# Reading the interface between a minibinder and a UDENN domain

The starting design was a 67-residue helical minibinder that lay against its target, a UDENN domain-containing protein from Pentapetalae, mainly through its first two helices. Every structure here is a computer model, and calculation, not experiment, decided whether a replacement helped, hurt or left binding alone.

Target sequence: MARIFEYFVMCGIGPEIRTLYEEKGFHGTGIMYLPSLLDQYPPSDHKLYSSPPPQLPTCVLPAGVAFYSSGFDSNDPSTFPRSYPIVLTDGDGSKIYVSCIAFRDPVSEDIAEAYHIPANSFADKCICLVSRSPSFNVLRTSLEEIFMLCFSSSGSR

Starting design: MRRFNRKILREVLEFLSSLDADFSAEEISEIFSIARKEGKGDDEKLIDALSKASKRARRGKFTLPKR

Backbone model:
Amino acid sequence: MARIFEYFVMCGIGPEIRTLYEEKGFHGTGIMYLPSLLDQYPPSDHKLYSSPPPQLPTCVLPAGVAFYSSGFDSNDPSTFPRSYPIVLTDGDGSKIYVSCIAFRDPVSEDIAEAYHIPANSFADKCICLVSRSPSFNVLRTSLEEIFMLCFSSSGSR
Amino acid sequence: MRRFNRKILREVLEFLSSLDADFSAEEISEIFSIARKEGKGDDEKLIDALSKASKRARRGKFTLPKR
């Protein structure tokens, strides 16, 4: 009957790279870039039910996306995945509950080649479960299982 | 390798969508723990193990691991 979550959402570096100041292209490390919506489940079909908020990428990554020369390193806490909840208010005043995990993900070869990003670069990526229920323990646990199974295969601990 | 697999992600999301709201965080964690042990290293076995563990949980017999 009731679902655990309404949507899964993935946010990060999209095919169009822009800085937080909307300058096109890759301008090196040390600055922040605009996050994009990369994927959603269920797929966008624009039915009568609420879709994910259009500002969700900037809400879950409010400082933007950085590029890094390395990914997860168990000796460097700044590289660790971070789990955090967000509560948003929809246009009708109702609440939206978002469970997030932000982590360093490899930049795809296609994007790196197109923008001349150094090989073996990483960027911030955020995966989310979106719900109308504040059941954050369930949301966080489900999202952690998704992360470990689908995104942390390279030995994240 | 196992970095990102869109098919596996889709199947995991479909599985989670099939669970109703009365599943607890502990039950979800246990289902995935069992599935990882049974399907370790093989994506198809993992998906089958999720379905199998879900059927056990649906019968209300998801209390303790059989060890």
């Amino acid at each position: 009957m009731a679902r655990i979550f309404e949507y899964f959402v993935m946010c990060g570096i999209g095919p169009e790279i822009r800085t937080l100041y909307e300058e096109k292209g890759f301008h090196g490390t040390g600055i922040m870039y605009l996050p994009s919506l990369l994927d959603q489940y269920p797929p966008s079909d624009h039915k009568l039910y609420s879709s994910p908020p259009p500002q969700l990428p900037t809400c879950v990554l409010p400082a933007g996306v950085a590029f890094y020369s390395s990914g997860f390193d168990s000796n460097d806490p700044s590289t660790f995945p971070r789990s955090y909840p967000i509560v948003l208010t929809d246009g009708d005043g109702s609440k939206i509950y978002v469970s997030c995990i932000a982590f360093r993900d490899p930049v795809s070869e296609d994007i790196a080649e197109a923008y001349h990003i150094p090989a073996n670069s990483f960027a911030d990526k955020c995966i989310c479960l979106v719900s109308r229920s504040p059941s954050f323990n369930v949301l966080r646990t489900s999202l952690e299982e998704i992360f470990m199974l689908c995104f942390s295969s390279s030995g994240s601990r | 390798m196992r970095r990102f697999n869109r098919k596996i992600l889709r199947e995991v999301l479909e599985f989670l969508s099939s669970l109703d709201a009365d599943f607890s965080a502990e039950e979800i964690s246990e289902i995935f723990s069992i599935a990882r042990k049974e399907g370790k290293g093989d994506d198809e076995k993992l998906i089958d193990a999720l379905s199998k563990a879900s059927k056990r949980a649906r019968r209300g017999k998801f209390t303790l691991p059989k060890r």

On binder helix 1, Arg6 formed a salt bridge with target Asp39, while Leu9, Leu13 and Leu16 covered a largely hydrophobic surface that included target Phe5, Phe8, Tyr41, Ile146 and Cys150. Binder helix 2 ran along a target helix, from Asn137 to Leu149 of the target. Each mutant was made from, and compared with, the best design up to that point, called the template.

## The N-terminal loop and helix 2

R2K changed a residue of the binder's N-terminal loop, Arg2, that had no lasting contact with the target. Predicted binding was essentially unchanged, and the template stayed. Lysine also remained clear of the target, so one free positive side chain had simply replaced another.

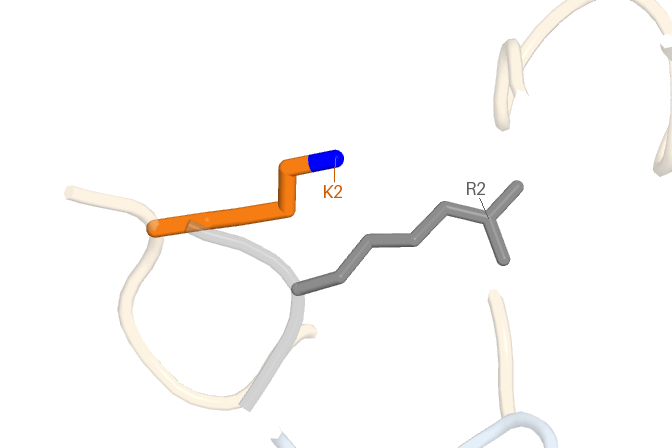
R2K, with the old binder overlaid on the new pose, the old side chain gray and the new one orange; target residues, blue in these close-ups, are too distant to appear. The close-ups each come from a single predicted structure, whose polar contacts are dashed; the description keeps to bonds found in a majority of the models.

R3N/R36K paired a replacement at binder Arg3, which was free of the target, with one at binder Arg36, which formed a salt bridge with target Glu145 and rested against Leu149. The modelled interaction held steady, and neither replacement was kept. Asn3 found no partner, Lys36 preserved both interactions, and binder Arg2 now reached target Pro106. Lysine's positive tip and aliphatic stem probably let it do the same work as arginine.

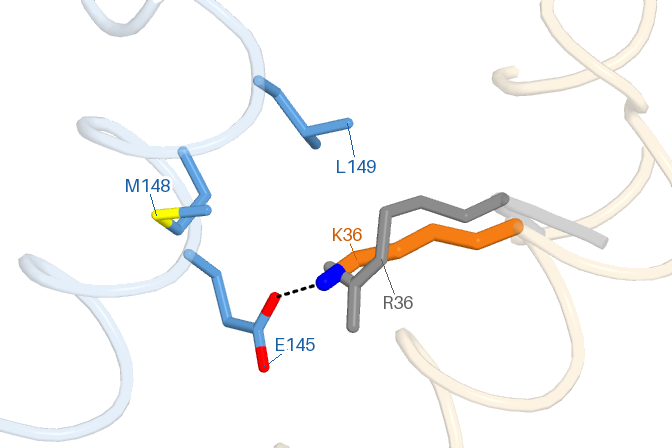
R36K beside target Glu145, Met148 and Leu149.

R3S put a small polar residue in place of the same unengaged binder arginine. It was computed to be neutral and was not adopted. Serine made no persistent contact either, suggesting that neither length nor charge mattered much here.

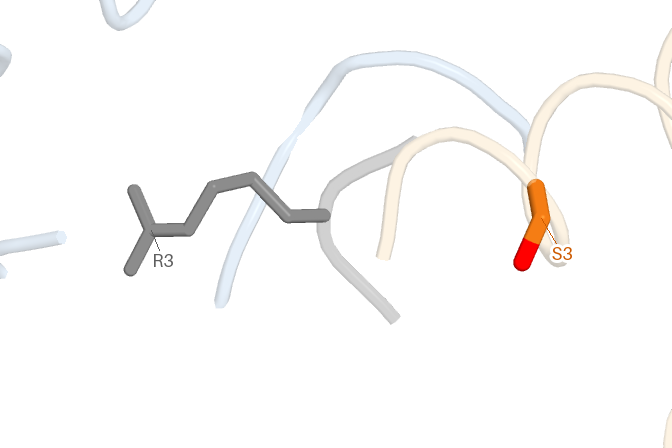
R3S, with the old binder overlaid on the new pose and no target residue near enough to draw.

A25V enlarged binder Ala25, which sat against target Asn137, Val138 and Thr141. This mutant was predicted to bind worse and was dropped. Valine touched the same residues, but binder Ala21 lost its packing against target Ala2. A branched side chain may have been too bulky where the helices approach closely, and valine is also a poorer helix former.

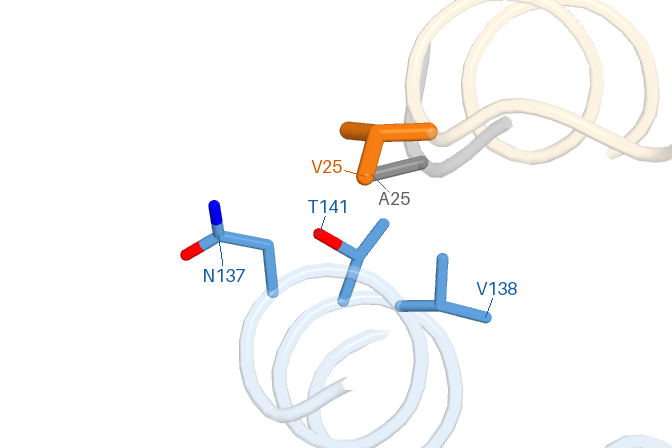
A25V against target Asn137, Val138 and Thr141.

R3Q returned to binder Arg3, still without a regular partner. Predicted binding stayed about level, leaving the template in place. Glutamine only grazed target Arg157, consistent with a position that tolerated various polar side chains.

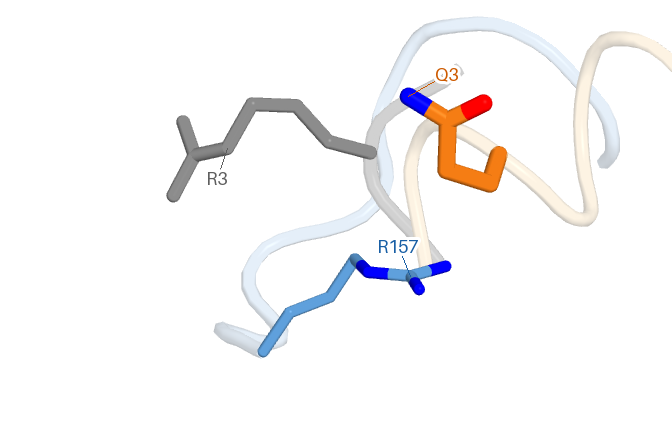
R3Q near target Arg157.

I31Q replaced binder Ile31, a hydrophobic residue of helix 2 that did not engage the target. The modelled interaction got stronger, and this mutant became the template. Gln31 did not engage the target either, but contacts shifted elsewhere. Binder Met1 gained target Pro106 and Phe122, and binder Arg2 gained Phe72. Binder Leu9 lost target Phe151, binder Leu16 lost Ile146, and the backbone hydrogen bond from binder Ala21 to target Ala2 disappeared. The effect was presumably indirect, perhaps through how the binder settled, and the contacts alone do not explain it.

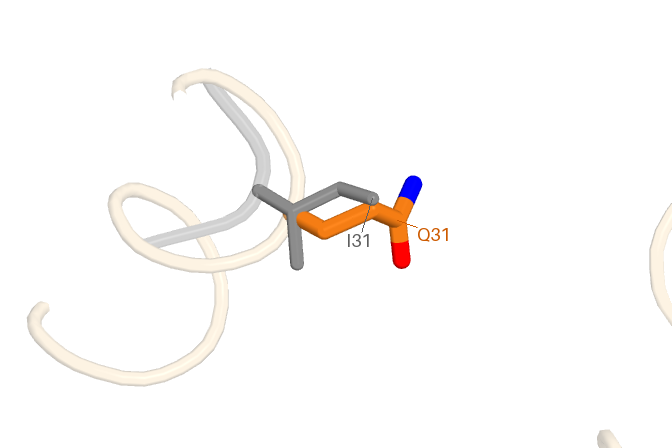
I31Q, with no target residue close enough to be shown.

S17A/F32K altered both helices. Binder Ser17 had touched target Phe5, and binder Phe32 had lain across Glu145 and Leu149 of the target. The pair was predicted to weaken binding severely and was discarded. No reliable pose emerged, so new contacts could not be read. Exchanging an aromatic ring for a charge beside a leucine is a plausible cause, although the two replacements were not separated.

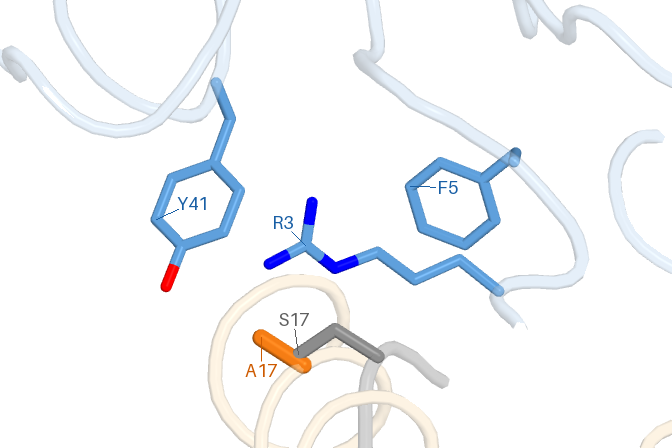
S17A with target Arg3, Phe5 and Tyr41.

R2Y tested binder Arg2, which in this template touched target Phe72, Phe151 and Ser152 and hydrogen-bonded to the backbone of Phe151. The replacement made no appreciable difference to predicted binding and was not retained. Tyrosine kept those neighbors and added target Ser153 but lacked the hydrogen bond, while binder Ser17 left target Phe5. The gains and losses may have cancelled.

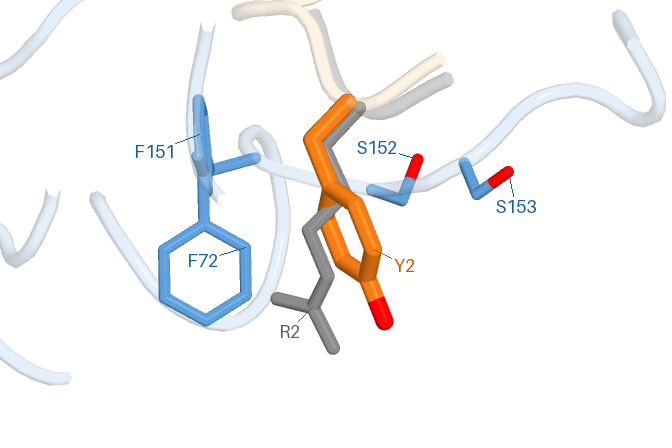
R2Y among target Phe72, Phe151, Ser152 and Ser153.

R2K was then tried on the I31Q template, where binder Arg2 had those same contacts. It was computed to be neutral, so arginine stayed. Lysine kept the packing without the hydrogen bond, and binder Ala21 regained its backbone bond to target Ala2. The arginine's hydrogen bond appeared dispensable.

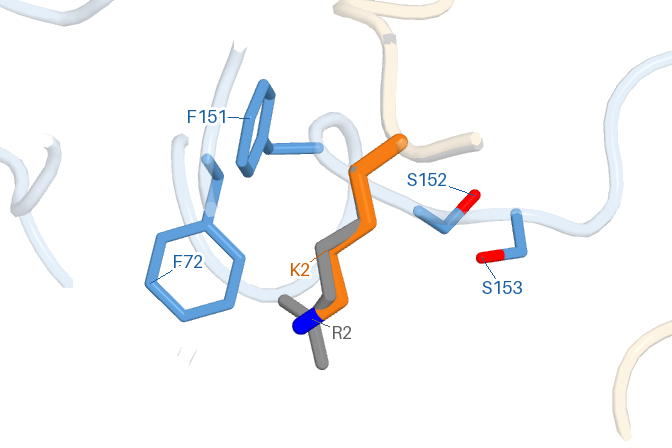
R2K among target Phe72, Phe151, Ser152 and Ser153.

S29P removed the hydroxyl of binder Ser29, which hydrogen-bonded to target Glu145. The modelled interaction got weaker, and serine was retained. Proline touched target Thr141 and Glu145 without that bond. Nearby, binder Ala25 lost target Thr141, and binder Ile28 traded target Ile4 for Thr141. Binder Arg6 gained a hydrogen bond to the backbone of target Leu38. Proline has no backbone NH, so it probably disturbed helix 2 besides removing a polar contact.

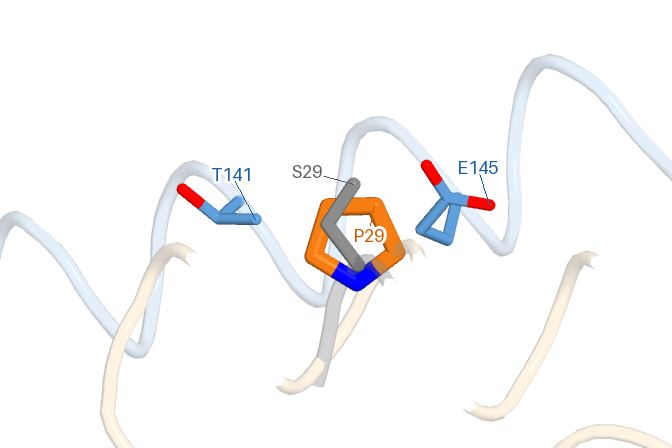
S29P beside target Thr141 and Glu145.

A25S added a hydroxyl to binder Ala25, now in contact with target Asn137 and Thr141. This mutant was predicted to bind about as well as the template and did not displace it. Serine stayed against Thr141 and hydrogen-bonded to the backbone of Asn137. Set beside the valine result, this suggested that small size mattered more than polarity.

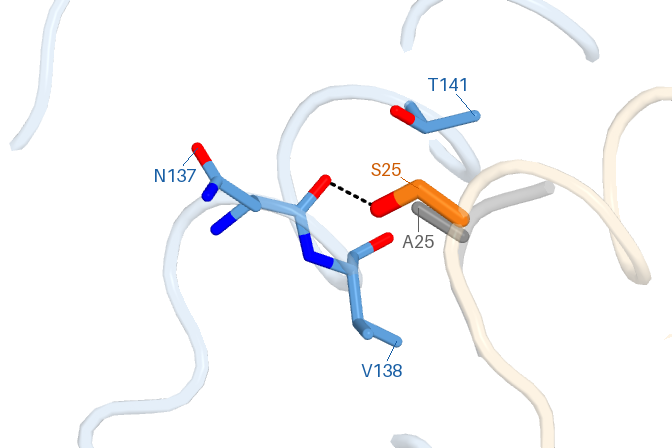
A25S with target Asn137, Val138 and Thr141.

## The target-facing sides of helices 1 and 2

L9S shortened binder Leu9, which nestled against target Phe8 and Cys150. The replacement was computed to be unfavorable and was rejected. Serine reached only Cys150. Binder Ile8 and Val12 lost target Leu149, and binder Leu16 lost target Phe5, although Leu13 and Leu16 of the binder gained target Ile146 and the backbone bond at binder Ala21 returned. A small polar residue probably left this hydrophobic patch underfilled.

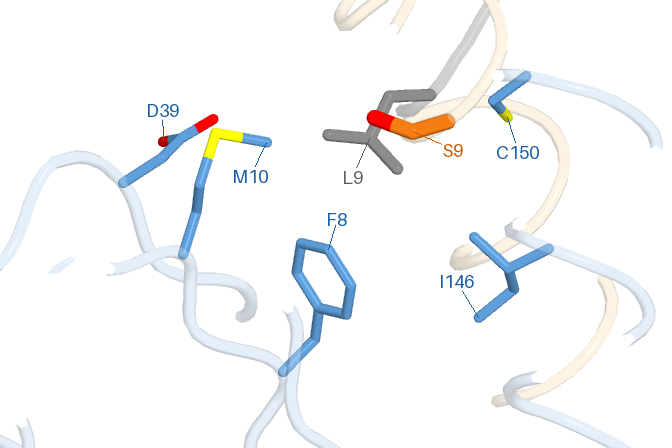
L9S with target Phe8, Met10, Asp39, Ile146 and Cys150.

D20L/F32K replaced binder Asp20, a loop residue that only brushed target Ile4, and again removed binder Phe32 from target Glu145 and Leu149. Predicted binding became far weaker, and the template stood. Once more the binder could not be placed with confidence. F32K was common to both mutants that behaved this way, making it the likelier cause, but it was never tried alone.

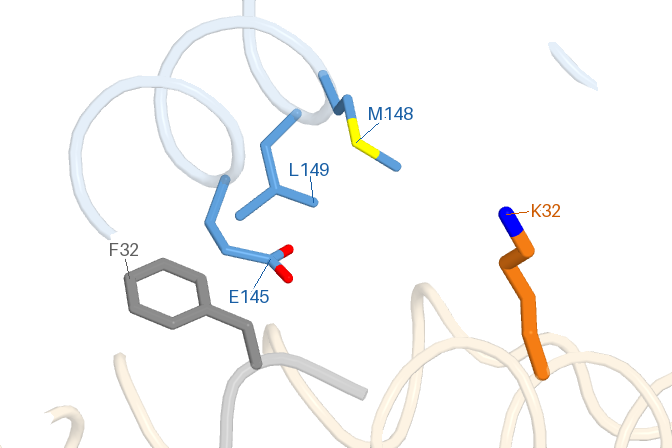
F32K, with the mutant overlaid on the earlier design's pose, near target Glu145, Met148 and Leu149.

F32Y/R36M changed binder Phe32 and Arg36, which both contacted target Glu145 and Leu149, the arginine through a salt bridge to the glutamate. The mutant was predicted to bind much worse and was set aside. Tyr32 kept the ring's contacts and binder Leu16 gained target Ile146, but Met36 touched only Leu149. Since the earlier mutant with lysine had been tolerated, loss of the positive charge is an attractive explanation. A cost from the tyrosine hydroxyl cannot be excluded.

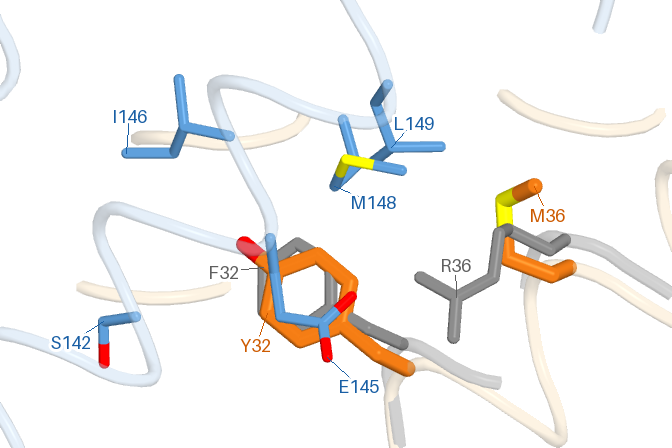
F32Y/R36M along target Ser142, Glu145, Ile146, Met148 and Leu149.

L13E/S17A changed binder Leu13, which lay against target Phe8 and Tyr41, and binder Ser17, next to target Phe5. The modelled interaction got much weaker, and neither replacement was carried forward. Glu13 remained against both rings, while Ala17 only skimmed target Arg3 and Phe5. Binder Leu16 gained target Ile146, but binder Arg6 lost its packing against target Asp39, and binder Ile8 and Val12 lost Leu149. Burying a carboxylate among aromatic rings was probably costly, though S17A may have contributed.

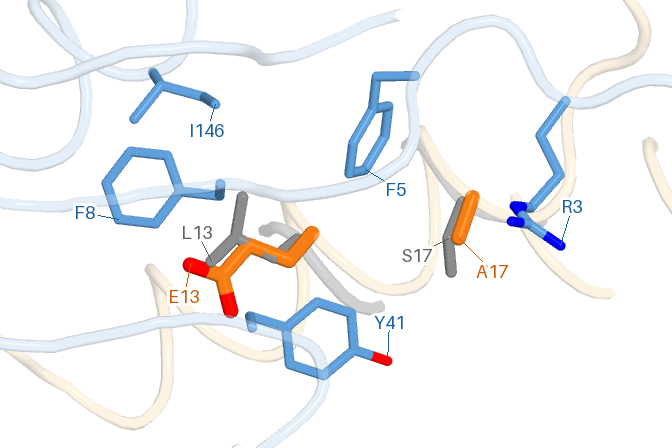
L13E/S17A with target Arg3, Phe5, Phe8, Tyr41 and Ile146.

V12A/S17D trimmed binder Val12, which touched target Ile146 and Leu149, and placed a charge at binder Ser17, beside target Phe5. The pair was predicted to strengthen binding and became the template. Ala12 kept only Ile146. Asp17 retained Phe5, formed a salt bridge with target Arg3, and both touched and hydrogen-bonded to target Tyr41. Binder Leu13 gained target Ile146, binder Leu16 took over target Ile4 from binder Leu19, and binder Arg6 bonded to the backbone of target Leu38. Here the carboxylate had complementary partners, and the smaller alanine may have let helix 1 settle closer. Neither replacement can be credited alone.

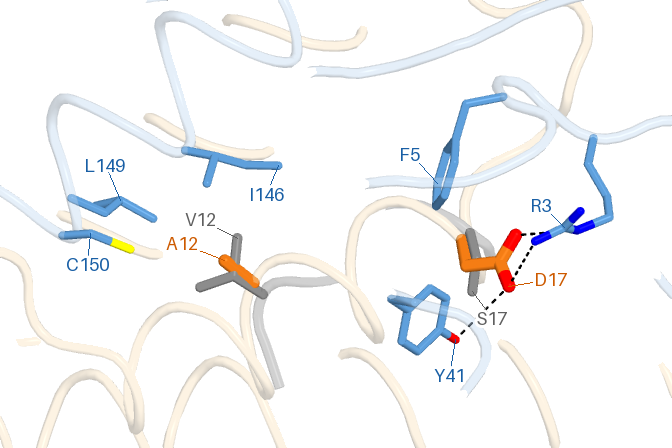
V12A/S17D with target Arg3, Phe5, Tyr41, Ile146, Leu149 and Cys150.

I8V/L13A reduced binder Ile8, against target Leu149 and Cys150, and binder Leu13, against target Phe8, Tyr41 and Ile146. This combination was computed to be unfavorable and was not kept. Val8 held its contacts, but Ala13 no longer reached Ile146. Binder Met1 and Arg3 also left target Pro106, and binder Phe4 lost a backbone hydrogen bond to target Asp105. Reduced hydrophobic filling is a likely reason, with the share of each replacement unresolved.

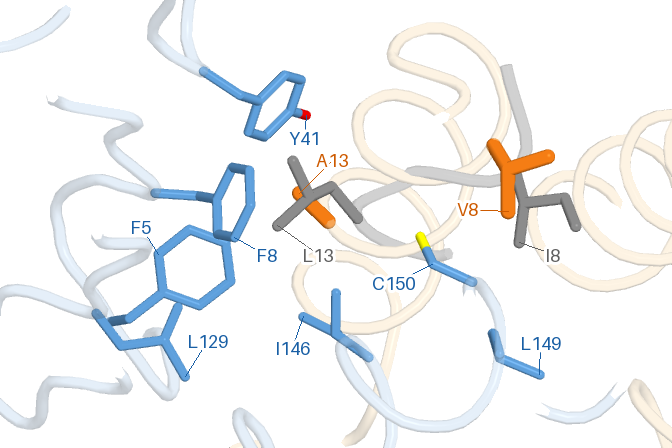
I8V/L13A with target Phe8, Tyr41, Ile146, Leu149 and Cys150.

## The binder's terminal loops

R2K/P65L combined replacements at binder Arg2, touching target Phe72 and Phe151, and binder Pro65, which had no lasting target contact. Predicted binding was preserved, and the template remained. Lys2 kept both aromatic neighbors and added target Ser152, while Leu65 stayed off the interface. Both positions seemed permissive.

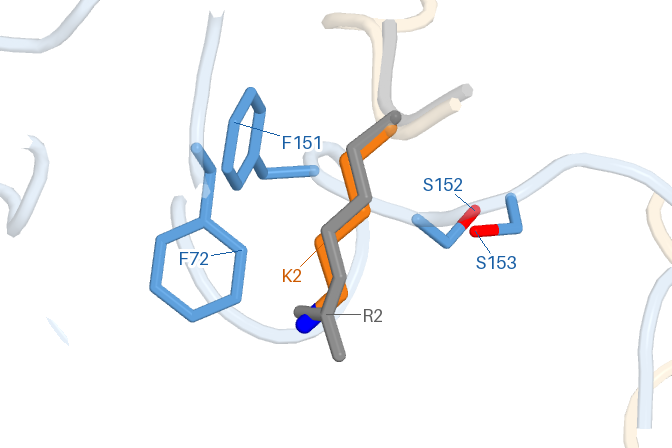
R2K near target Phe72, Phe151, Ser152 and Ser153.

## The complex as a whole

The best design carried V12A/S17D/I31Q. It was predicted to bind far better than the starting design, and its interface was modelled with confidence.

Final design: MRRFNRKILREALEFLDSLDADFSAEEISEQFSIARKEGKGDDEKLIDALSKASKRARRGKFTLPKR

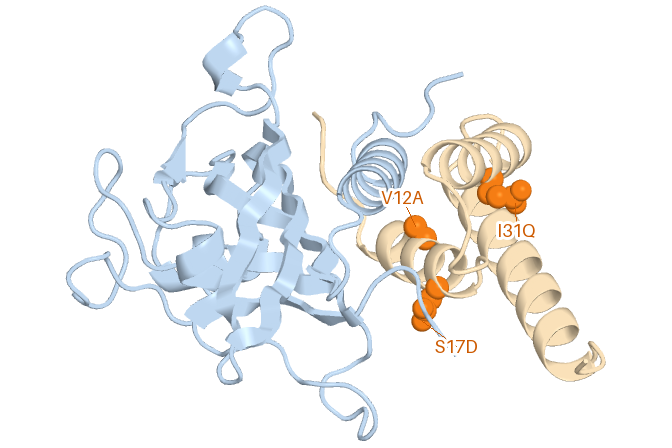
The whole final complex, with the target pale blue, the binder pale orange and the side chains that differ from the start as orange spheres.

The predictions favor a continuous hydrophobic face on helix 1. Binder Leu9, Leu13 and Leu16, supported by Ile8, covered the patch around target Phe5, Phe8, Tyr41, Ile146 and Cys150, and mutants that shrank Leu9 or Leu13, or charged the latter, were predicted to bind worse. Binder Phe4, never varied, filled a neighboring pocket that included target Met10, Phe103, Ile127 and Phe147.

Around this face, the models favor charges with matching partners: binder Arg6 opposite target Asp39, binder Asp17 opposite target Arg3 and Tyr41 (together with a small residue at binder position 12), and arginine or lysine at binder position 36 opposite target Glu145. On helix 2 they also favor alanine or serine at position 25, serine over proline at 29, glutamine over isoleucine at 31, and keeping phenylalanine at 32 against target Leu149. Binder positions 2, 3 and 65 appear to leave some freedom. What the predictions argue against is added bulk where the helices meet closely, proline within helix 2, and polar or charged side chains in place of the large hydrophobic ones that face the target.